Engineer: The target is a DUF3791 domain-containing protein from Marinilabiliales.

Target sequence: MNILSTINKQLNRQEVLEELVKVFSPYALNLLKSGGDFSYMNMYADNFRDQLLNQTNFSEYDIYTILNEACDISWRNQVNN

Starting nanobody, numbered sequentially like the target: EVQLVESGGGLVQAGGSLRLSCAASGRTSDIFAMGWFRQAPGKERTFVARISLSDGITYYADSVKGRFTISRDNAKNTVYLQMNSLKPEDTAIYYCAAFALTREFRFKKYWGQGTQVTVSS

In silico complex, binder last:
């Protein structure tokens, strides 16, 4: 997954968010069930943070907010319409 | 750490209403979503409603849409579940949940102790 350099940060944020939702969606149903855990999401969170810090000019806080939103959307998509 | 305390459960007649409350304390700035789950006798815990703390968007299970409303107190880390037009199938233990991401990029899930809601015919 390549992030386009130097283009509009708003477009890059949305594209990153959509890709992250795809990554987390298979785990969201299991993680948000009463018996689920966050082990795999924590592993992906570490890799995601490091990748975006290296490949974009997003701050760590921006990355944090994107991850929060992606988790919310992923869970929303799994529960119902 | 985050602690969750539910209140507002009880016994109510079918067609009645109840309002559940959940107060969060501790590291509440890490919470990105809060919600309600319920566990009916002999069944697994299932989703009821959720509110995103990032953008305030609410979401409901199909079985409760139009009857239940989740809301949030802007001044407090408290969420509410207004339950109207209650049916016997709504009988369950209702659990508050909080979903957090720490600044160390760690996901955590917190549960309250649960509050019993019993709807009689």
């Amino acid at each position: 997954m390549n992030i386009l350099s130097t283009i509009n940060k708003q477009l890059n944020r949305q594209e990153v968010l959509e890709e992250l939702v795809k990554v987390f969606s298979p785990y969201a149903l299991n993680l948000l069930k009463s018996g689920g855990d966050f082990s795999y999401m924590n592993m992906y969170a570490d890799n995601f943070r490091d990748q975006l810090l290296n490949q974009t000019n997003f701050s760590e806080y921006d990355i944090y907010t994107i991850l929060n939103e992606a988790c919310d959307i992923s869970w929303r998509n799994q529960v119902n319409n | 750490e985050v602690q969750l305390v539910e209140s507002g459960g009880g016994l109510v007649q079918a067609g009645g209403s109840l309002r559940l409350s959940c107060a969060a304390s501790g590291r509440t700035s890490d919470i990105f979503a809060m919600g309600w789950f319920r566990q009916a006798p002999g069944k697994e815990r299932t989703f009821v409603a959720r509110i995103s703390l990032s953008d305030g968007i609410t979401y409901y299970a199909d079985s409760v849409k139009g009857r239940f409303t989740i809301s949030r107190d802007n001044a407090k880390n408290t969420v509410y579940l207004q339950m109207n037009s209650l049916k016997p199938e709504d009988t369950a233990i209702y659990y508050c949940a909080a979903f957090a991401l720490t600044r160390e990029f760690r996901f955590k899930k917190y549960w309250g102790q649960g509050t019993q809601v019993t709807v009689s015919s």

Analyst: All structures and binding effects here are computed, with no experimental measurements behind them.

Engineer: What do L101M, F105N and F107W do in the nanobody's CDR3?

Analyst: They are expected to reduce affinity. Originally, L101 and F105 pack against target Y64 and L67, while F107 sits among target F24, F38, M41, N42 and C71. The mutant has no reliable pose, but a polar N105 or larger W107 may fit these largely hydrophobic patches poorly.

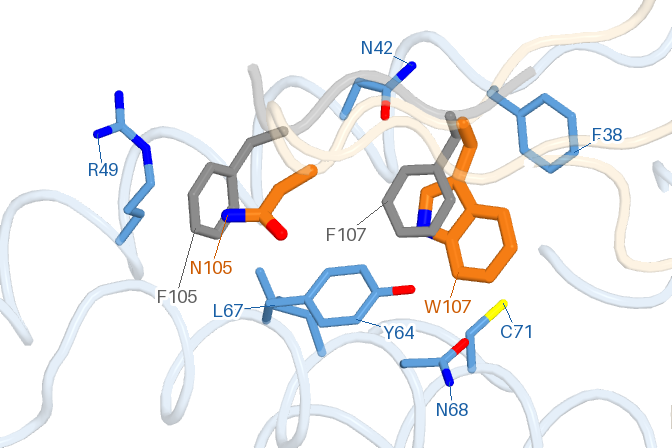
F107W and F105N near target F38, Y64 and L67, with old side chains gray, new ones orange and target residues blue. Throughout, dashed lines are the polar contacts of just the one model drawn; a bond that most other predictions lack is treated as absent in the text.

Engineer: And D30R, Y59F and R106Y?

Analyst: That set is predicted to be damaging, and its placement is uncertain. D30 only grazes the target, but Y59 hydrogen-bonds to target N81's backbone and R106 forms a salt bridge with target D46. Losing a hydroxyl and a charge could cost both links.

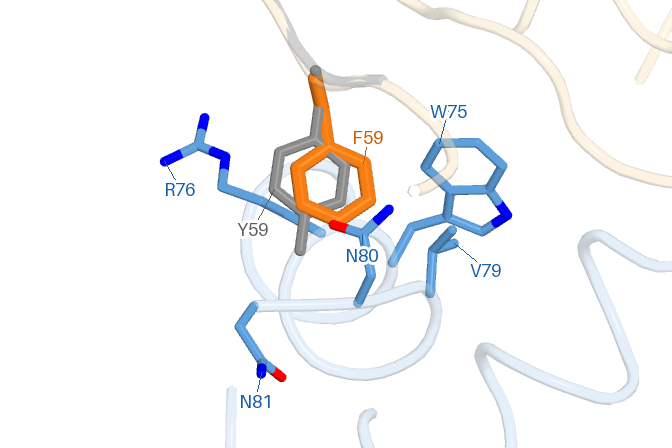
Y59F, overlaid on the earlier pose, beside target V79 and N81.

Engineer: What about S29M, D30F and F32A in CDR1?

Analyst: Affinity is expected to be reduced. S29 and D30 only brush target Y64, while F32 rests on target C71. Alanine may forfeit that packing, though no dependable pose shows it.

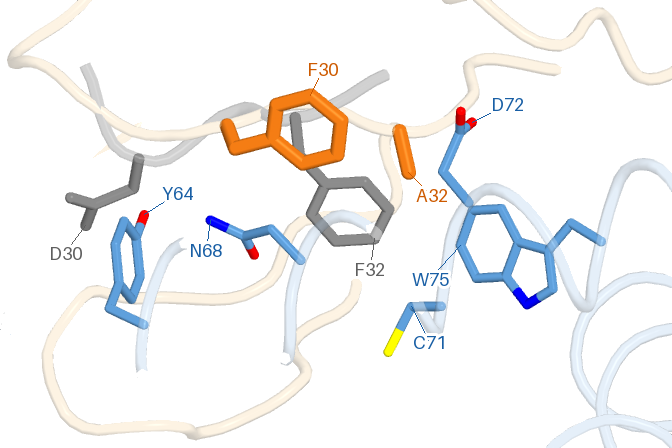
D30F and F32A near target Y64 and C71.

Engineer: How does D55P with L101H fare?

Analyst: It is predicted to be damaging, with the binding geometry unresolved. Proline removes a negative charge near target D72 but constrains CDR2. Histidine brings polarity where L101 packs against target Y64, L67 and N68. Either could be responsible.

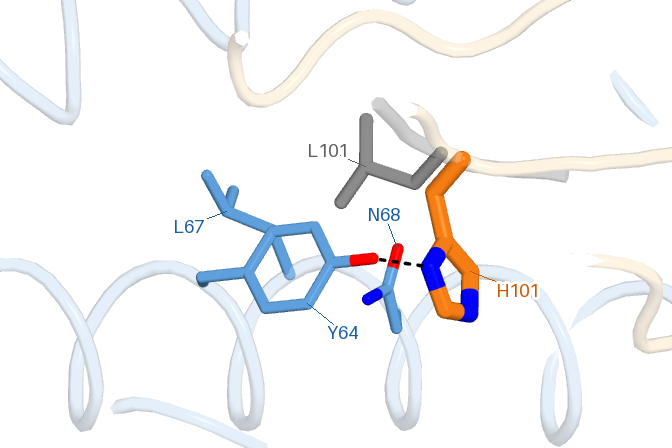
L101H with target Y64, L67 and N68.

Engineer: Suppose CDR2 takes S54R and T58V.

Analyst: This pair is expected to enhance affinity and becomes the reference. S54 hardly reaches target D72, whereas arginine forms a salt bridge with it and packs against target E69, despite the nearby positive charge of target R76. Position 58 makes no steady contact either way, so arginine is the likelier contributor, though it isn't isolated.

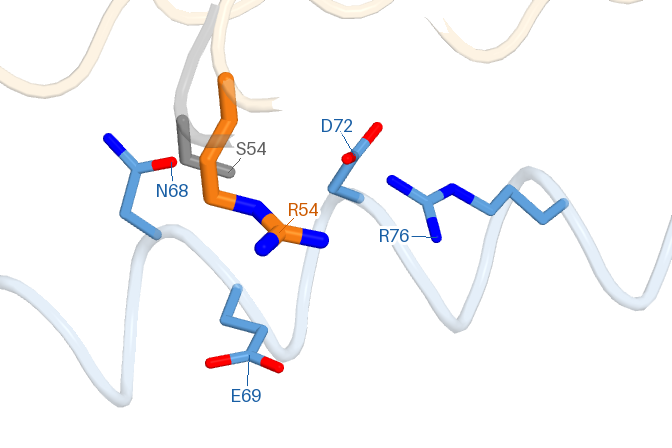
S54R among target E69, D72 and R76.

Engineer: From there, what about D55E and L101G?

Analyst: They are predicted to be severely damaging. D55, now bridging to target R76, keeps its charge as glutamate, but glycine strips away the side chain lying against target Y64, L67 and N68. That seems the greater loss, although the mutant can't be placed reliably.

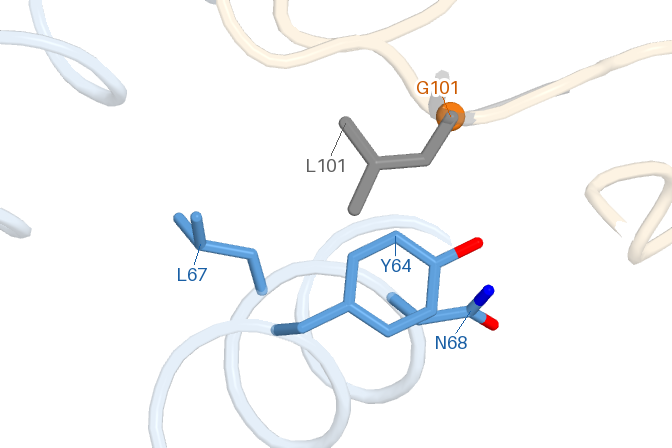
L101G, superimposed on the earlier pose, by target Y64, L67 and N68.

Engineer: And F32Y with K108R?

Analyst: A large reduction in affinity is expected. F32 packs against target N68 and C71, and K108 only skims target F38. Both changes are conservative, and without a trustworthy pose the contacts don't explain the result.

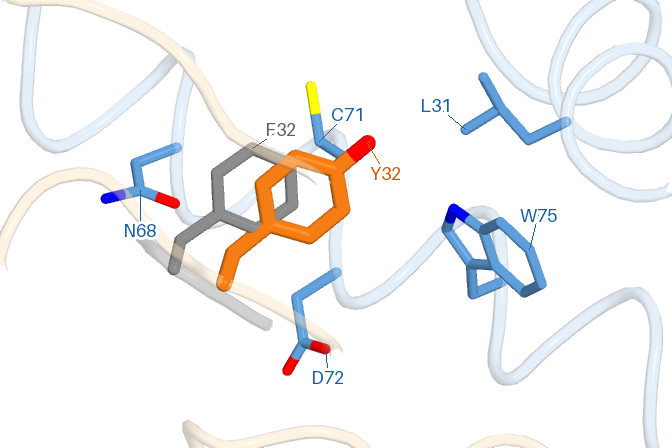
F32Y beside target N68 and C71.

Engineer: What happens with S52N, R54G and K109T?

Analyst: The mutant is predicted to be highly damaging, and its pose is unclear. Binder S52 and R54 both engage target D72, while K109 hydrogen-bonds to the backbone of target K33 and G36. Glycine cannot keep the salt bridge, and threonine may be too short for lysine's bonds.

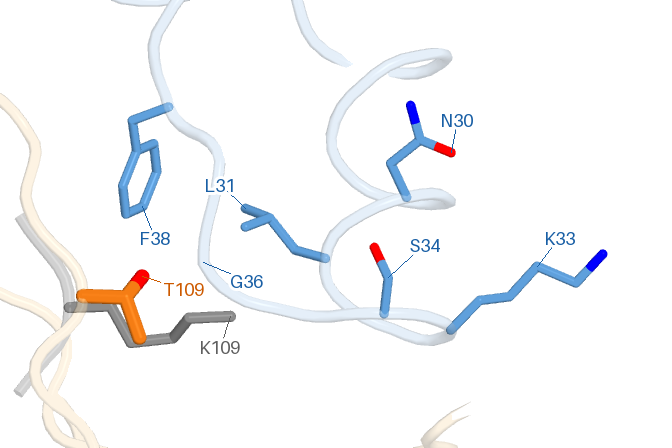
K109T near target K33, G36 and F38.

Engineer: How about F32S, Y59F and L101Y?

Analyst: These are expected to reduce affinity. Y101 keeps leucine's contacts, and F59 retains target V79 while exchanging R76 for L32. S32, however, gives up target N68 and C71, and binder S52 loses its bond to target D72. Those losses plausibly outweigh new framework contacts with target S34.

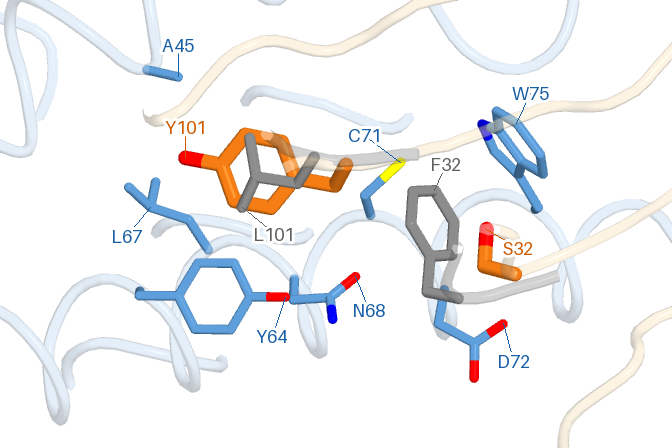
L101Y and F32S with target Y64, L67, N68 and C71.

Engineer: And S29T, F32Y and Y59W?

Analyst: Together they are predicted to be very damaging, leaving no convincing pose. S29 is peripheral, but the other changes enlarge rings already against target N68 and C71, and R76 and V79, respectively. Crowding is possible, though F32Y is never tested alone.

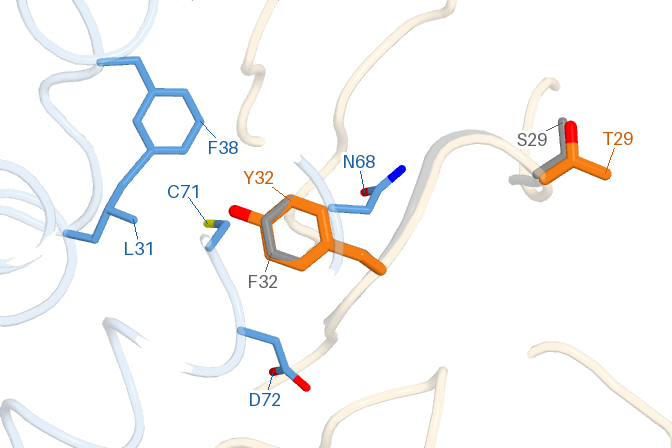
F32Y and S29T, with target N68, C71 and D72.

Engineer: What do R54H and K109Q do?

Analyst: They are predicted to be tolerated, with about the same affinity, so the reference stays. H54 trades the salt bridge for a hydrogen bond to target N68 and packs against E69 and D72. Q109 still bonds to target K33's backbone and leans on F38. Neutral polar groups apparently suffice in this combination.

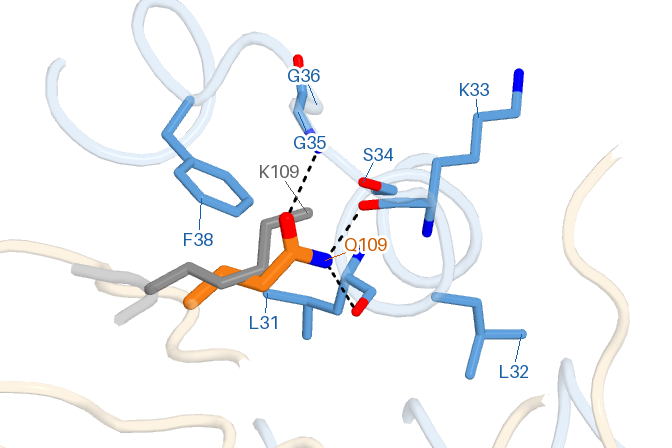
K109Q beside target K33, G35 and F38.

Engineer: What about F99R with R106Y?

Analyst: Affinity is expected to be sharply reduced. Arginine puts a charge where F99 meets hydrophobic target L31, F38 and W75, and tyrosine cannot preserve the salt bridge to target D46. Both are plausible costs, but the new arrangement is undetermined.

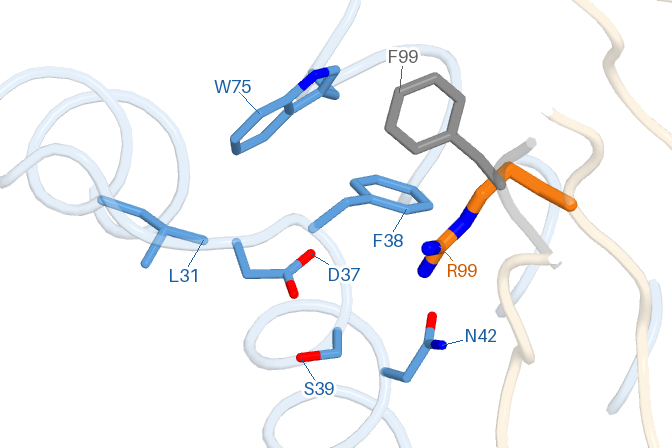
F99R near target L31, F38 and W75.

Engineer: And R54G, V58T and K109E?

Analyst: This combination is predicted to be strongly damaging, with no credible placement. Position 58 has no steady contact to lose, but glycine removes the bridge to target D72. Glutamate also cannot donate hydrogen bonds to the target backbone at K33 and G36, as lysine does.

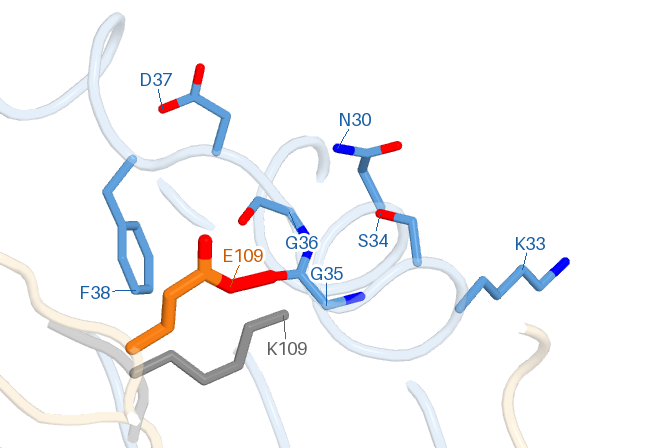
K109E by target K33, G36 and F38.

Engineer: How do F32H and Y59T compare?

Analyst: They are expected to enhance affinity greatly, and this mutant becomes the reference. H32 gives up target C71 but adds a hydrogen bond to target N68, which binder R54 now touches too. T59 only brushes target R76 and V79, where tyrosine packed. A compact polar ring may suit N68, but the credit belongs to the pair.

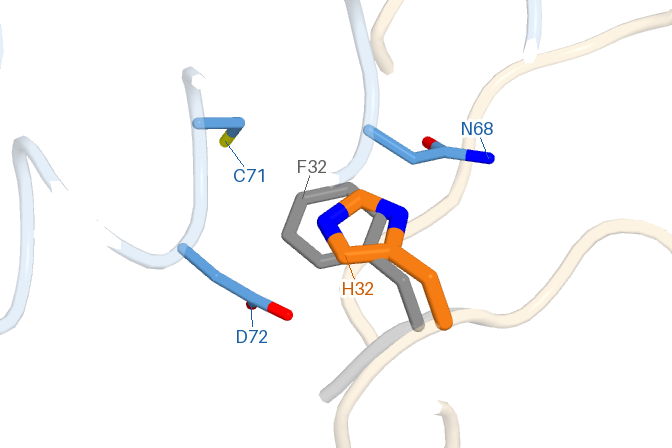
F32H with target N68, C71 and D72.

Engineer: What follows from R50P and K109A?

Analyst: That pair is predicted to be severely damaging. P50 still touches target W75 but loses arginine's salt bridge to D72. A109 keeps target F38 but loses the bond to K33's backbone. Several framework contacts disappear too, and the new contacts apparently don't compensate.

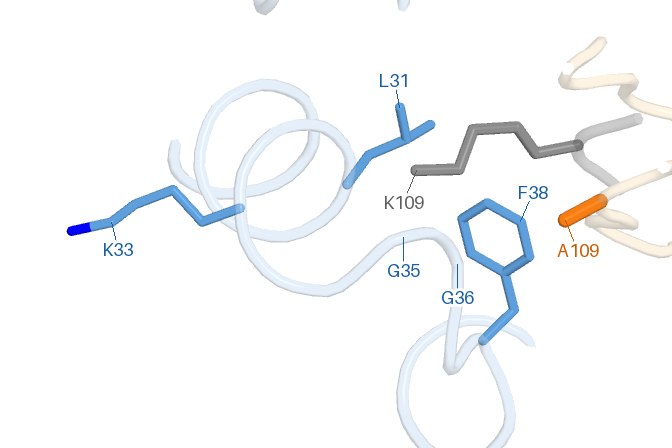
K109A near target K33 and F38.

Engineer: And D55G with K109A?

Analyst: A steep reduction in affinity is expected. G55 escapes the like charge of target D72 but sacrifices the salt bridge to target R76. A109 again loses its backbone bond, and binder H32 no longer hydrogen-bonds to target N68, so polar anchoring seems to suffer.

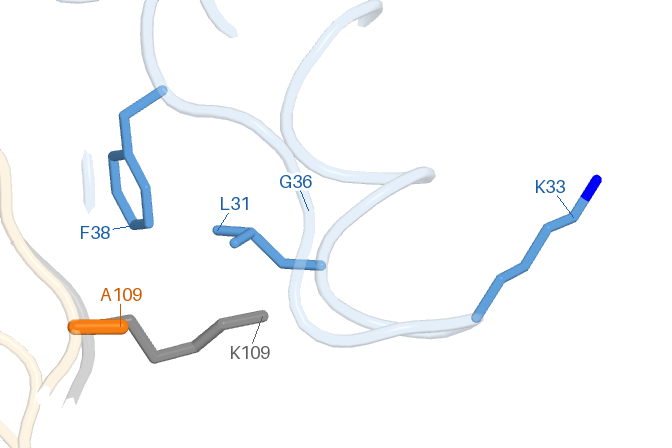
K109A with target K33, G36 and F38.

Engineer: What if R50P, D55G and K109A come together?

Analyst: The triple is predicted to be advantageous and becomes the reference. The pose shifts: P50 moves from target D72 and W75 to L32, while G55 and A109 make only glancing contact. Binder H32 gains packing against target C71, D72 and W75. Removing both CDR2 salt bridges may allow a fit that removing just one doesn't. K109A's own contribution remains unknown.

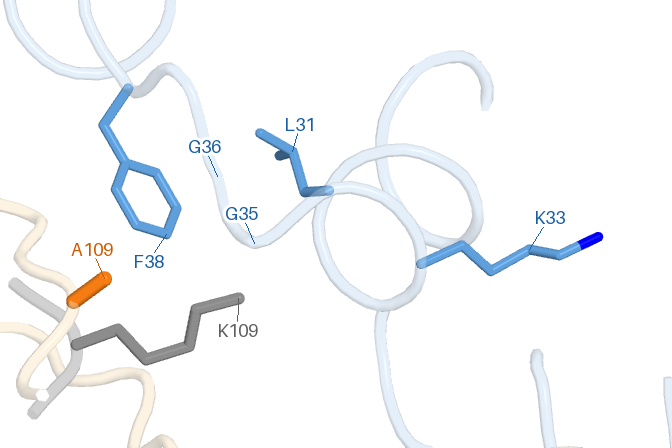
K109A beside target G35 and F38.

Engineer: What about D30Y, P50D and F107L?

Analyst: They are expected to reduce affinity substantially, and no clear pose emerges. D30 is marginal, but aspartate puts a charge where P50 meets target L32. Leucine may also underfill F107's pocket, lined by target F24, F38, M41, N42, L67 and C71.

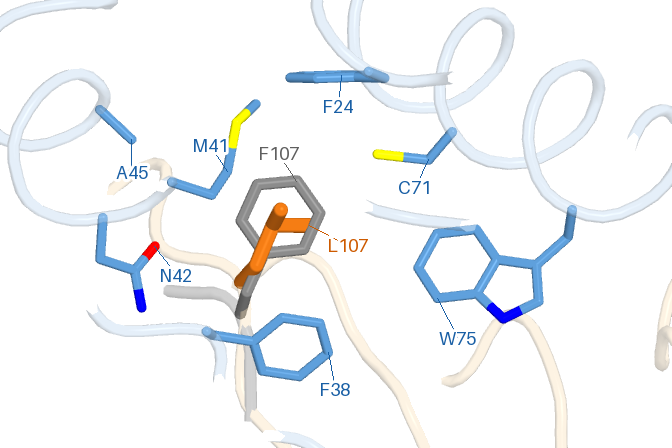
F107L among target F24, F38, M41 and C71.

Engineer: And P50R with R54S?

Analyst: This is predicted to be very damaging. The pose shifts, and R50 regains target D72 and W75, but S54 loses steady contact, including its own bridge to D72. Binder H32 also loses packing on D72 and W75. One salt bridge apparently can't stand in for that whole arrangement.

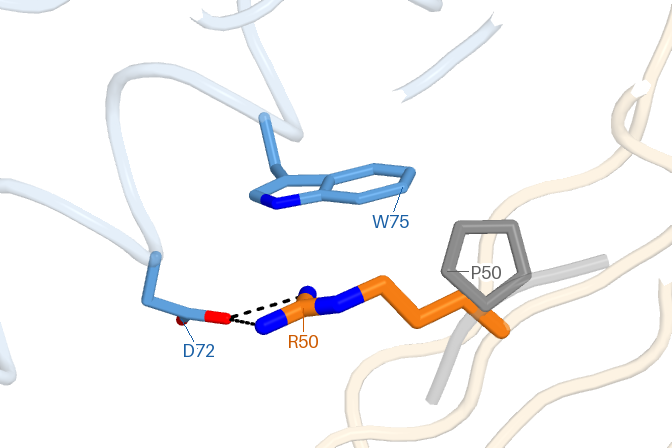
P50R near target D72 and W75, with the old binder laid onto the new pose.

Engineer: Which design comes out best overall?

Analyst: The one carrying F32H, R50P, S54R, D55G, T58V, Y59T and K109A. It is predicted to be far better than the start, with a confidently modelled interface.

Its sequence is: EVQLVESGGGLVQAGGSLRLSCAASGRTSDIHAMGWFRQAPGKERTFVAPISLRGGIVTYADSVKGRFTISRDNAKNTVYLQMNSLKPEDTAIYYCAAFALTREFRFKAYWGQGTQVTVSS

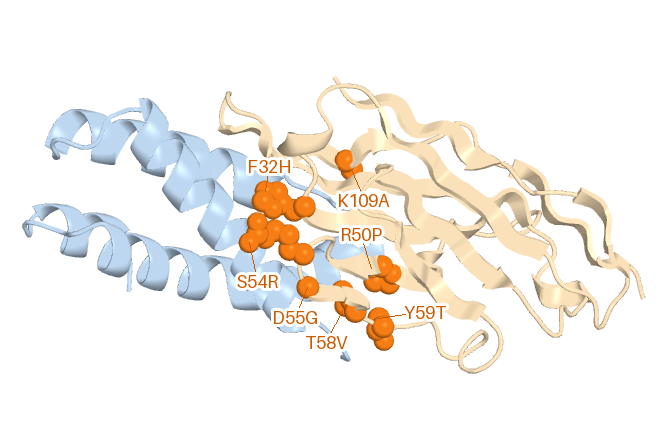
The final complex, with the target pale blue, the binder pale orange and changed side chains as orange spheres.

Engineer: So what does this target want from a binder?

Analyst: The predictions favor a hydrophobic CDR3 core: F107 in the pocket around target F24, F38 and M41, F99 against target L32 and W75, and L101 and F105 along target Y64 and L67. Around it, they favor positive R106 and R54 opposite target D46 and D72, and a polar H32 ring bonding to target N68. Binder residues 57 to 59 hydrogen-bond to the backbone of target N80 and N81.

They disfavor mutants that shrink or add charge to the hydrophobic core, or put glycine or serine in place of R54, although these changes always come with others. Compact residues at binder positions 50, 55 and 109 are favored as a set, so avoid adopting them piecemeal.